Side chains for a binder to a phage gp6-like head-tail connector protein

The site on this phage gp6-like head-tail connector protein from Rhodobacterales is largely helical and nonpolar. Its alanines and glycines offer little side chain to grip, while a methionine, a tryptophan and several polar residues stand nearby. The chemical problem is to cover this uneven surface closely without crowding it or stranding a polar group away from water.

Target sequence: MTPYLVVPPATMPVDLAALKAHLRVDGYTDNAQIEALQAGAVAMLDGWGGALGRCILPQTWAIDVTGPGPHLLPFPDASDVAVTAEGGALSSVQRNGALGVSVEVQDASAGQDITITAQYALPDARRPAAEVLIKLIVGNWYENRESVVVGMSVNELPMAANALISALRWFRV

Starting binder, a 65-residue minibinder: SEEEEIRSMTFEEFLRRTFRVVREALREARRRLGGSASSEELLREFLRLFRRRVPPLVRIWFASR

Folding the sequences together gives this model.
């Protein structure tokens, strides 16, 4: 099954002032470019198809499945799990395990089409690491924006960014 | 093949390739919207274009990492 986005994140993970402080940028001339760089970094990392295999800011995704399960959810860190079918809402049980989050829907019939909707967000304890990761990627792109033609210089920031990705990644089984 | 080339990149090379996609998507978004588009319109179009191109790169490079 492929999840689909129901409610997108309300904001970007790092505010513009914090990005500009990291980049040592004064003034407003590059604001739009810096915002685009963050949007690109988030799109590369976040949600379905992203490098982290998980969601950063609170957002709601759904999957369409059949029967009582157990159904493995597409991301970790699920909350507010809701199950609906043609006849209305169904009760469910969320189980957190070594392979991820699963949902059981005892009242669903074996052939019954149901929709499982949940909110996903990175735990608060992990949020600072995601913010640093975004800053490092944006910083790498911003610092090389004019030197892309000659940008063959060695940069230690990619190693730190890759280590953070490894620390934050979740592998769906 | 293109996939083998992508898999063989260092992370730094991967970031540079992704940055090229950023620049190309932004340039194309500006072309499609014209010079008078708002920053919000530009960002929305940029993301639409960017999200089509990056998931294959991410999938391939991270597949065995």
């Amino acid at each position: 099954m492929t999840p689909y986005l129901v409610v997108p994140p309300a904001t970007m993970p790092v505010d513009l002032a914090a990005l500009k402080a990291h980049l040592r940028v004064d003034g407003y001339t590059d604001n739009a470019q810096i915002e685009a760089l963050q949007a690109g970094a988030v799109a590369m990392l976040d949600g379905w198809g992203g490098a982290l295999g998980r969601c950063i800011l609170p957002q709601t995704w759904a999957i369409d499945v059949t029967g009582p399960g157990p159904h493995l959810l597409p991301f970790p860190d699920a909350s507010d799990v809701a199950v609906t079918a043609e006849g209305g809402a169904l009760s469910s049980v969320q189980r957190n395990g070594a392979l991820g989050v699963s949902v059981e829907v005892q009242d669903a019939s074996a052939g019954q089409d149901i929709t499982i909707t949940a909110q996903y967000a990175l735990p608060d304890a992990r949020r600072p690491a995601a913010e640093v990761l975004i800053k490092l990627i944006v910083g790498n792109w911003y610092e090389n924006r004019e030197s892309v033609v000659v940008g063959m210089s060695v940069n230690e920031l990619p190693m730190a960014a890759n280590a953070l990705i490894s620390a934050l990644r979740w592998f769906r089984v | 093949s293109e996939e083998e080339e992508i898999r063989s990149m260092t992370f730094e090379e991967f970031l540079r390739r992704t940055f090229r996609v950023v620049r190309e998507a932004l340039r194309e978004a500006r072309r499609r919207l014209g010079g008078s588009a708002s920053s919000e319109e530009l960002l929305r179009e940029f993301l639409r274009l960017f999200r089509r191109r990056v998931p294959p790169l991410v999938r391939i490079w991270f597949a065995s990492r």

All structures and outcomes here are computed, not measured, and real binding may differ. The binder meets the target with its second and third helices. Every substitution is in the binder, and each mutant is made from and compared with the template, the best design so far.

F50Y with W61T is expected to hurt badly. In the template, F50 of helix 3 lies against target G40 and A43, while W61 only grazes target N162. The mutant cannot be placed reliably on the target. A tyrosine hydroxyl may be unwelcome on that nonpolar patch, but the loss of the tryptophan could also matter.

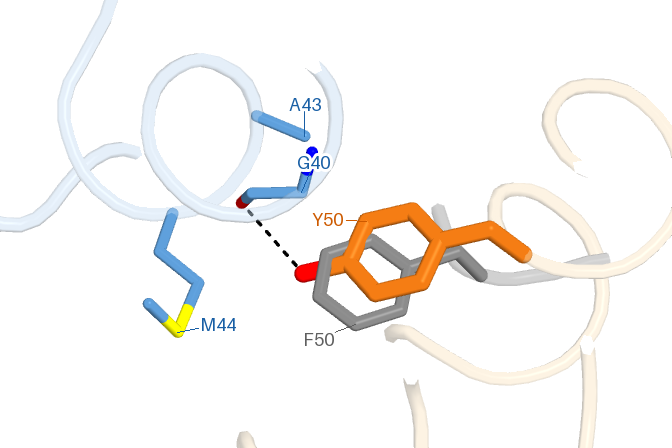
F50Y beside target G40, A43 and M44, with the old side chain gray, the new one orange and target residues blue. The close-ups each come from a single predicted structure, whose polar contacts are dashed; the discussion ignores those that don't recur across predictions.

R16A with L47R is predicted to weaken binding. R16 has no consistent target partner, whereas L47 covers target A39. The mutant's binding mode is uncertain. Putting a charge against an alanine methyl group is a plausible cost, though it is not tested alone.

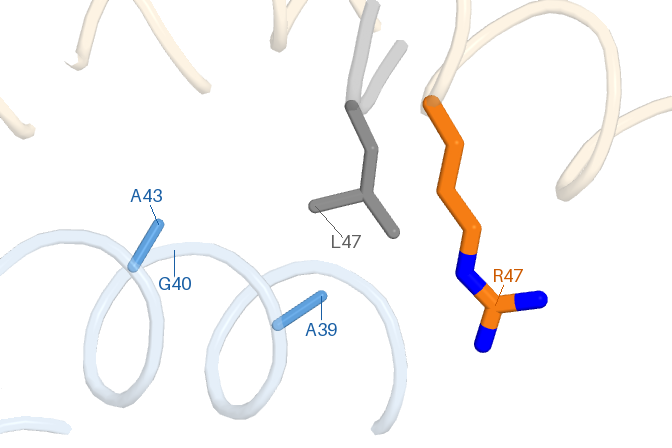
L47R with target A39, G40 and A43.

F19V with W61P is far inferior by the score, and yields no dependable complex. F19, in helix 2, spans target L37, W141 and R145, a reach that valine lacks. Proline at the peripheral position 61 may also disrupt helix 3, so either substitution could be responsible.

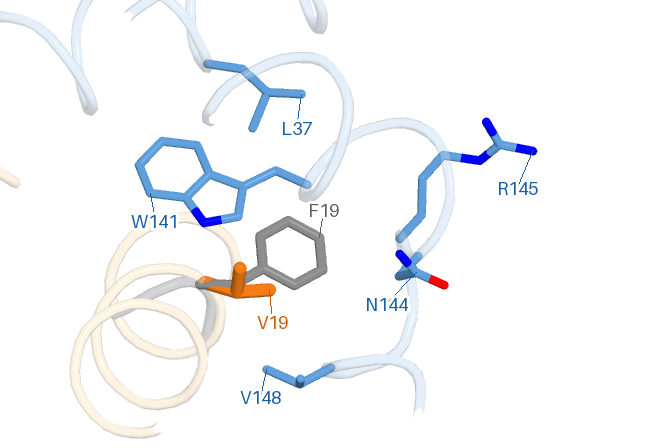
F19V among target L37, W141, N144, R145 and V148.

F19L alone is predicted to weaken binding sharply, again leaving the complex unresolved. Leucine keeps the position hydrophobic, so that property is apparently not enough. The broad face of phenylalanine probably suits the space between target L37, W141 and R145 better than a branched chain does.

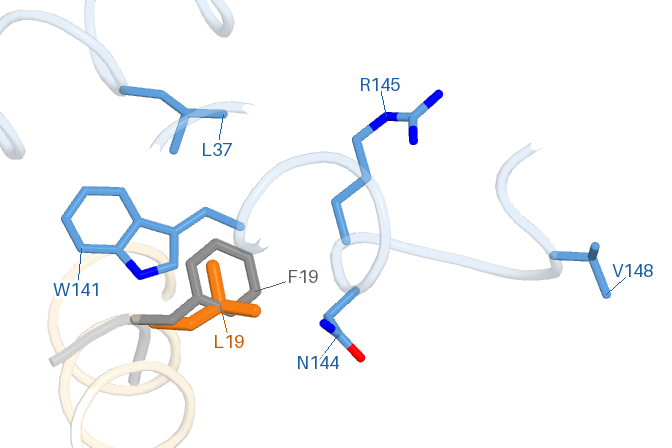
F19L among target L37, W141, N144, R145 and V148.

L15R with F46A is expected to hurt a great deal. L15 touches target I137 and P158 and makes a backbone hydrogen bond to W141, while F46 covers target A36 and G40. No trustworthy arrangement emerges for the mutant, which brings charge into one nonpolar contact and removes a ring from another. Their separate costs are unknown.

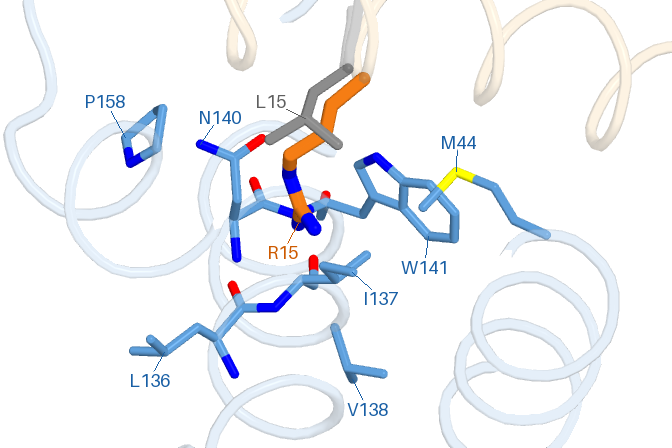
L15R, overlaid on the template's pose, near target M44, I137, W141 and P158.

By the score, F14M with R51I is much inferior. F14 rests on target M44, and R51 on target A43. Both replacements are nonpolar, as are those partners, yet the model cannot settle on a complex. Shape may matter here, but the contacts do not single out a cause.

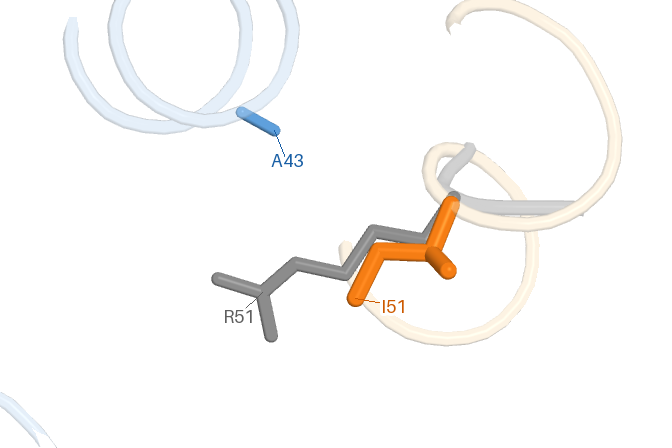
R51I, overlaid on the template's pose, beside target A43.

R23L is expected to hurt severely. R23, in helix 2, only brushes target V148, yet with leucine the binder has no well-defined placement. So faint a contact does not explain the loss. Possibly this edge of the interface prefers a polar side chain.

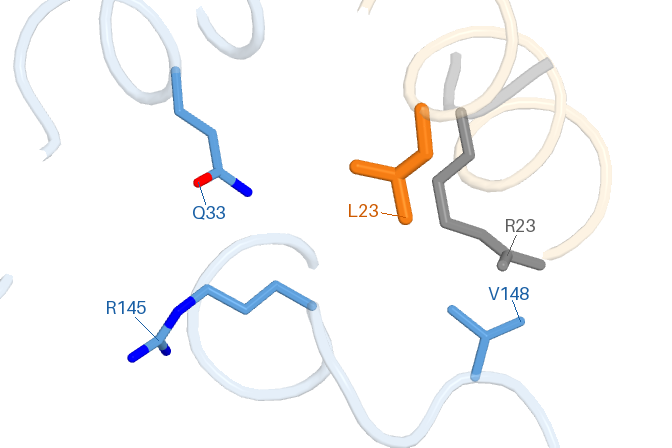
R23L near target Q33, R145 and V148.

E12G with V22F is predicted to strengthen binding greatly, and the pair becomes the template. Both sit in helix 2. V22 reaches only target W141, whereas F22 contacts A36, L37, G40 and W141. Glycine gives up most of the contact between E12 and target P158. Elsewhere, binder T18, F46 and V54 lose their contacts with target W141, A36 and M44, respectively. The new ring, bridging two target helices, is the likelier source of the gain, although the substitutions are not separated.

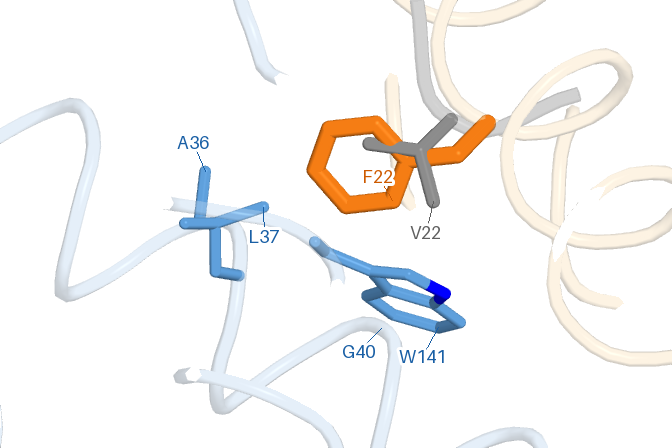
V22F with target A36, L37, G40 and W141.

F22M with L43F is far inferior by the score. It exchanges the ring that spans target A36, L37, G40 and W141 for a flexible chain, and enlarges binder L43, which sits against A36. The resulting complex is poorly defined. Lost coverage, crowding near A36 or both could account for this.

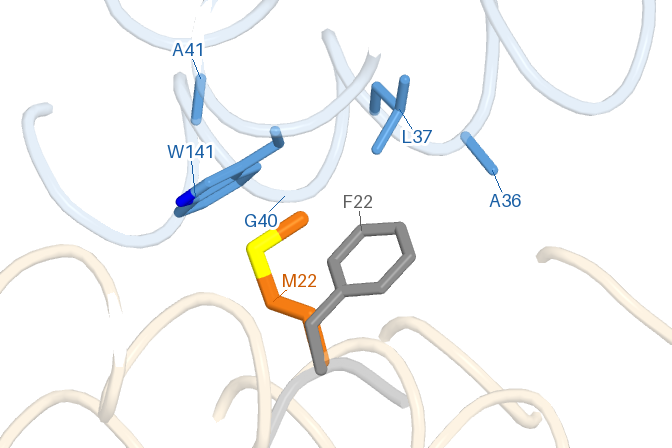
F22M, overlaid on the template's pose, with target A36, L37, G40, A41 and W141.

R23Q with R65H is expected to help, and both are carried forward. In the template, R23 skims target N144, R145 and S147, while Q23 forms a hydrogen bond to the backbone of R145. A neutral amide may suit this spot because it stays polar without placing one positive charge near another. At the binder's C terminus, the backbone hydrogen bond from R65 to target R169 gives way to a faint contact from H65. Binder L15 also replaces F14 against target M44. Neither substitution can be credited alone.

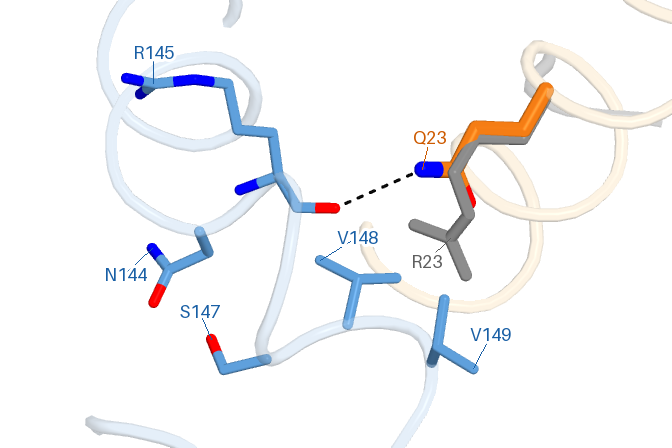
R23Q near target N144, R145, S147, V148 and V149.

T18A is superior by the score and joins the template. T18, in helix 2, presses against target M44, while alanine only grazes M44 and W141. Binder F14 and V54 regain contact with M44 as L15 loses it. Removing a branched, hydroxyl-bearing side chain seems to let its nonpolar neighbors settle around the methionine.

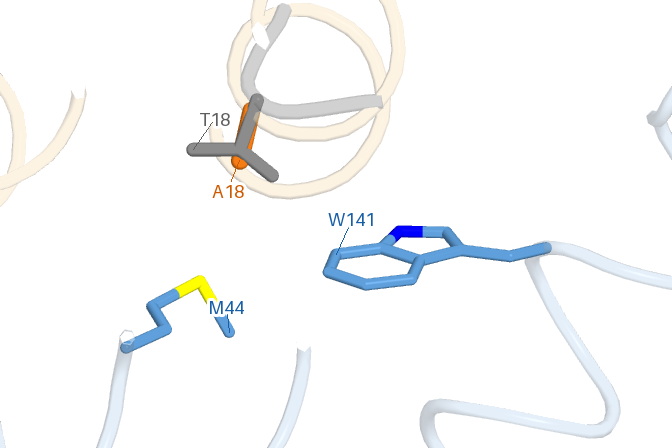
T18A beside target M44 and W141.

A18D with P55W is predicted to weaken binding substantially, and no reliable complex is found. Aspartate brings a charge to the position next to target M44 and W141, where it would probably be poorly hydrated. Tryptophan adds considerable bulk in helix 3, where P55 only just reaches target G49. Either might disturb the fit.

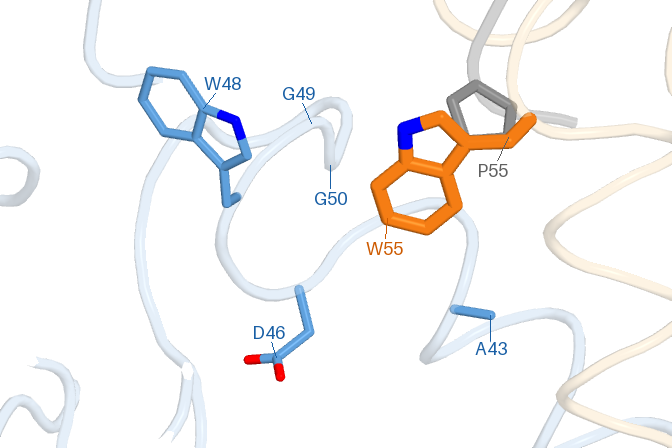
P55W near target A43, D46, W48, G49 and G50.

F11Y with L43Y is expected to hurt heavily. F11, early in helix 2, nestles among target P158, A161, N162 and I165, and L43 meets target A36. The mutant's position on the target is uncertain. Each tyrosine adds a hydroxyl to a mostly nonpolar contact, which may leave it without room or a partner.

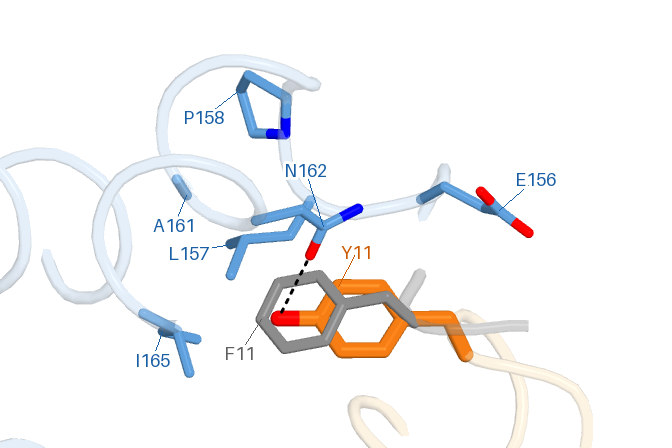
F11Y among target E156, L157, P158, A161, N162 and I165.

F11S with E13H ranks as far inferior by the score. Serine leaves the four target residues that F11 covers, instead hydrogen bonding to target E156 and the backbone of L157. H13 touches target V154, where E13 had no steady partner. Binder T10 and G12 also bond to E156, and L15 moves from target P158 to N140, while F14 loses M44. The added hydrogen bonds apparently cannot repay the lost nonpolar burial, perhaps because water satisfies such groups equally well.

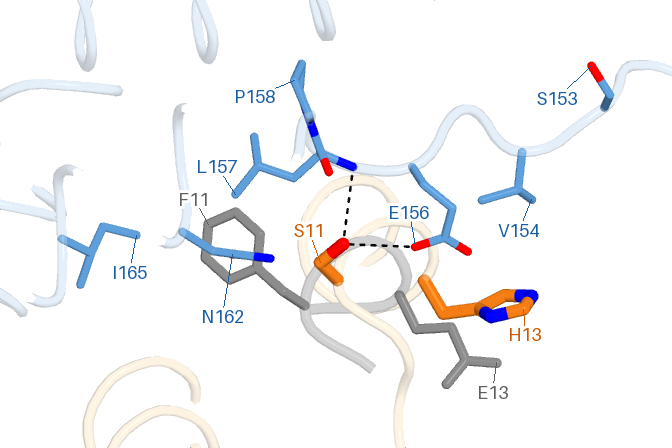
F11S and E13H with target S153, V154, E156, L157, P158, N162 and I165.

F50M is predicted to weaken binding by a wide margin. Methionine keeps the contact with target G40 but loses A43. Binder F22 also parts from target W141, and L43 from A36, and new contacts from L15 to target M44 and from P55 to G49 do not compensate. A flat ring probably covers the glycine and alanine, and braces its neighbors, better than a flexible chain.

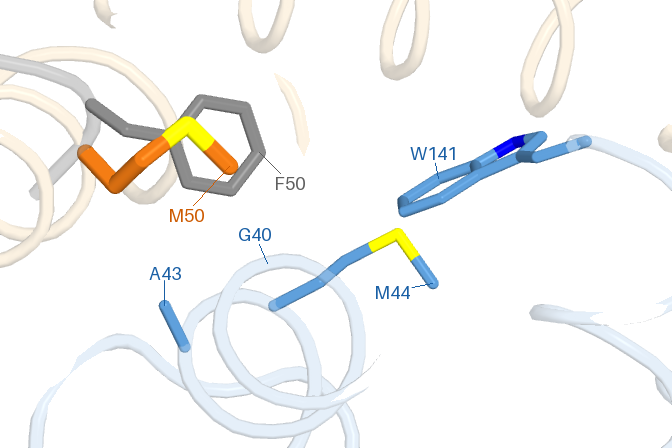
F50M with target G40, A43, M44 and W141.

F50S is also expected to hurt greatly. Serine makes no lasting contact in place of the ring on target G40 and A43. Binder F22 loses target A36 and L37, and V54 loses M44, although F46 regains A36. The spread of these changes suggests that F50 supports the surrounding interface.

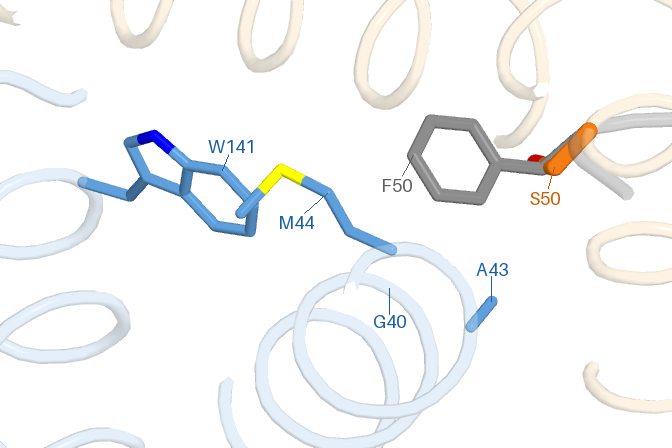
F50S with target G40, A43, M44 and W141.

F11L with F50I is much inferior by the score and gives no convincing complex. Branched aliphatic chains replace the ring beside target P158 and I165 and the ring over target G40 and A43. The result agrees with a preference for phenylalanine at both positions, though their shares cannot be separated.

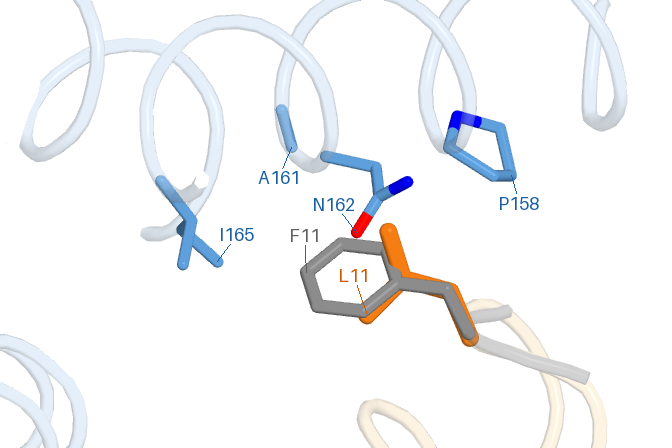
F11L among target P158, A161, N162 and I165.

E13Y with F22L is predicted to weaken binding markedly. Neither glutamate nor tyrosine at position 13 holds a target contact. L22 retains target L37 and W141 but falls short of A36 and G40, and binder F46 shifts from G40 to A36. The reduced reach at position 22 is the more likely cause, in keeping with the valine and methionine variants.

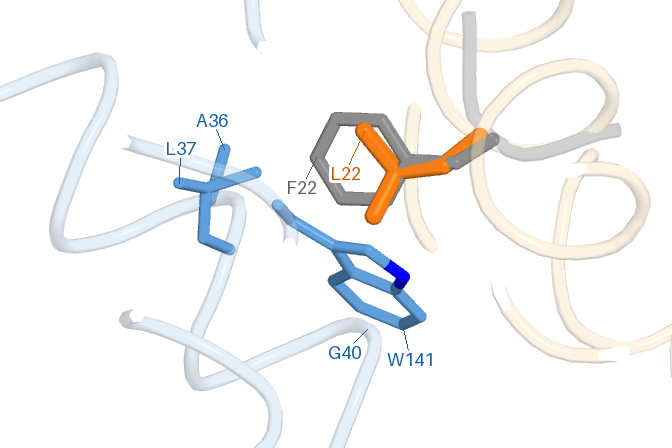
F22L with target A36, L37, G40 and W141.

F14W with F19M is expected to hurt. W14 stays on target M44, as F14 does. M19 keeps target W141 and R145 and adds N144, but loses L37. Binder L15 gains contacts with target N140 and W141, and F50 with M44, yet the template is still preferred. Losing the ring's bridge to L37 may be the cost, though the larger W14 could contribute.

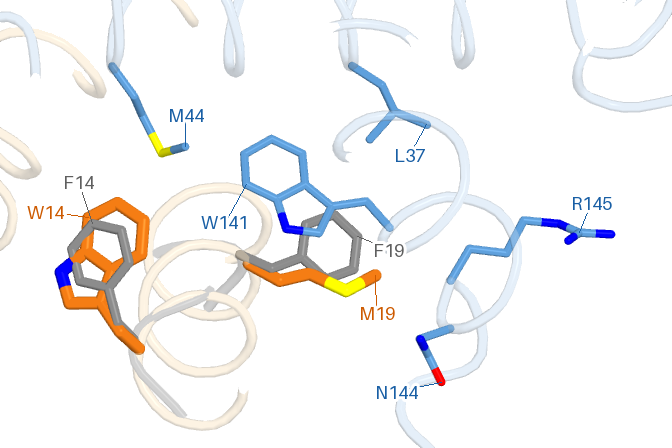
F14W and F19M with target L37, M44, W141, N144 and R145.

The best design overall carries E12G, T18A, V22F, R23Q and R65H. It is far superior to the start by the score, and its interface is predicted with confidence.

Final binder: SEEEEIRSMTFGEFLRRAFRVFQEALREARRRLGGSASSEELLREFLRLFRRRVPPLVRIWFASH

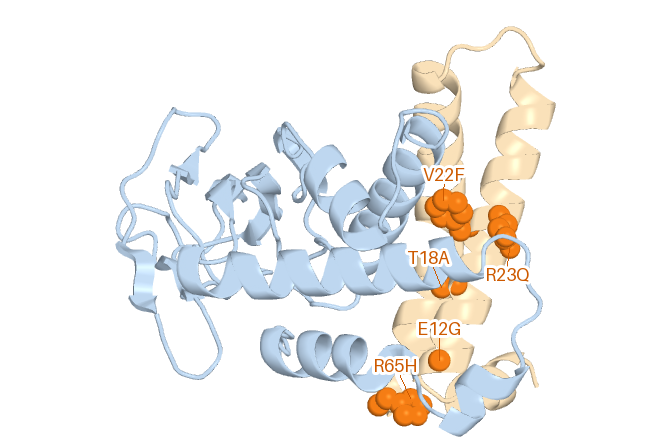
The final complex, with the target pale blue, the binder pale orange and the side chains that differ from the start as orange spheres.

The predictions favor a binder that covers this target with closely fitted phenylalanines. F19 and F22 bridge target L37 and W141, with F22 extending to A36 and G40. F50 covers target G40 and A43, and F11 occupies the patch formed by target P158, A161, N162 and I165. The evidence is most direct for F19 and F50, where single substitutions are costly. Binder F14, L15, L43, F46, L47, V54, V58 and F62 complete the nonpolar face, although none is tested alone.

Position 18 is favored small and nonpolar, leaving room around target M44. Position 23 appears to suit a polar residue such as glutamine, though its hydrogen bond is not a steady feature of the final model. The predictions argue against replacing the central rings with aliphatic chains, bringing charges or hydroxyls into the nonpolar contacts, and trading buried surface for hydrogen bonds at the rim.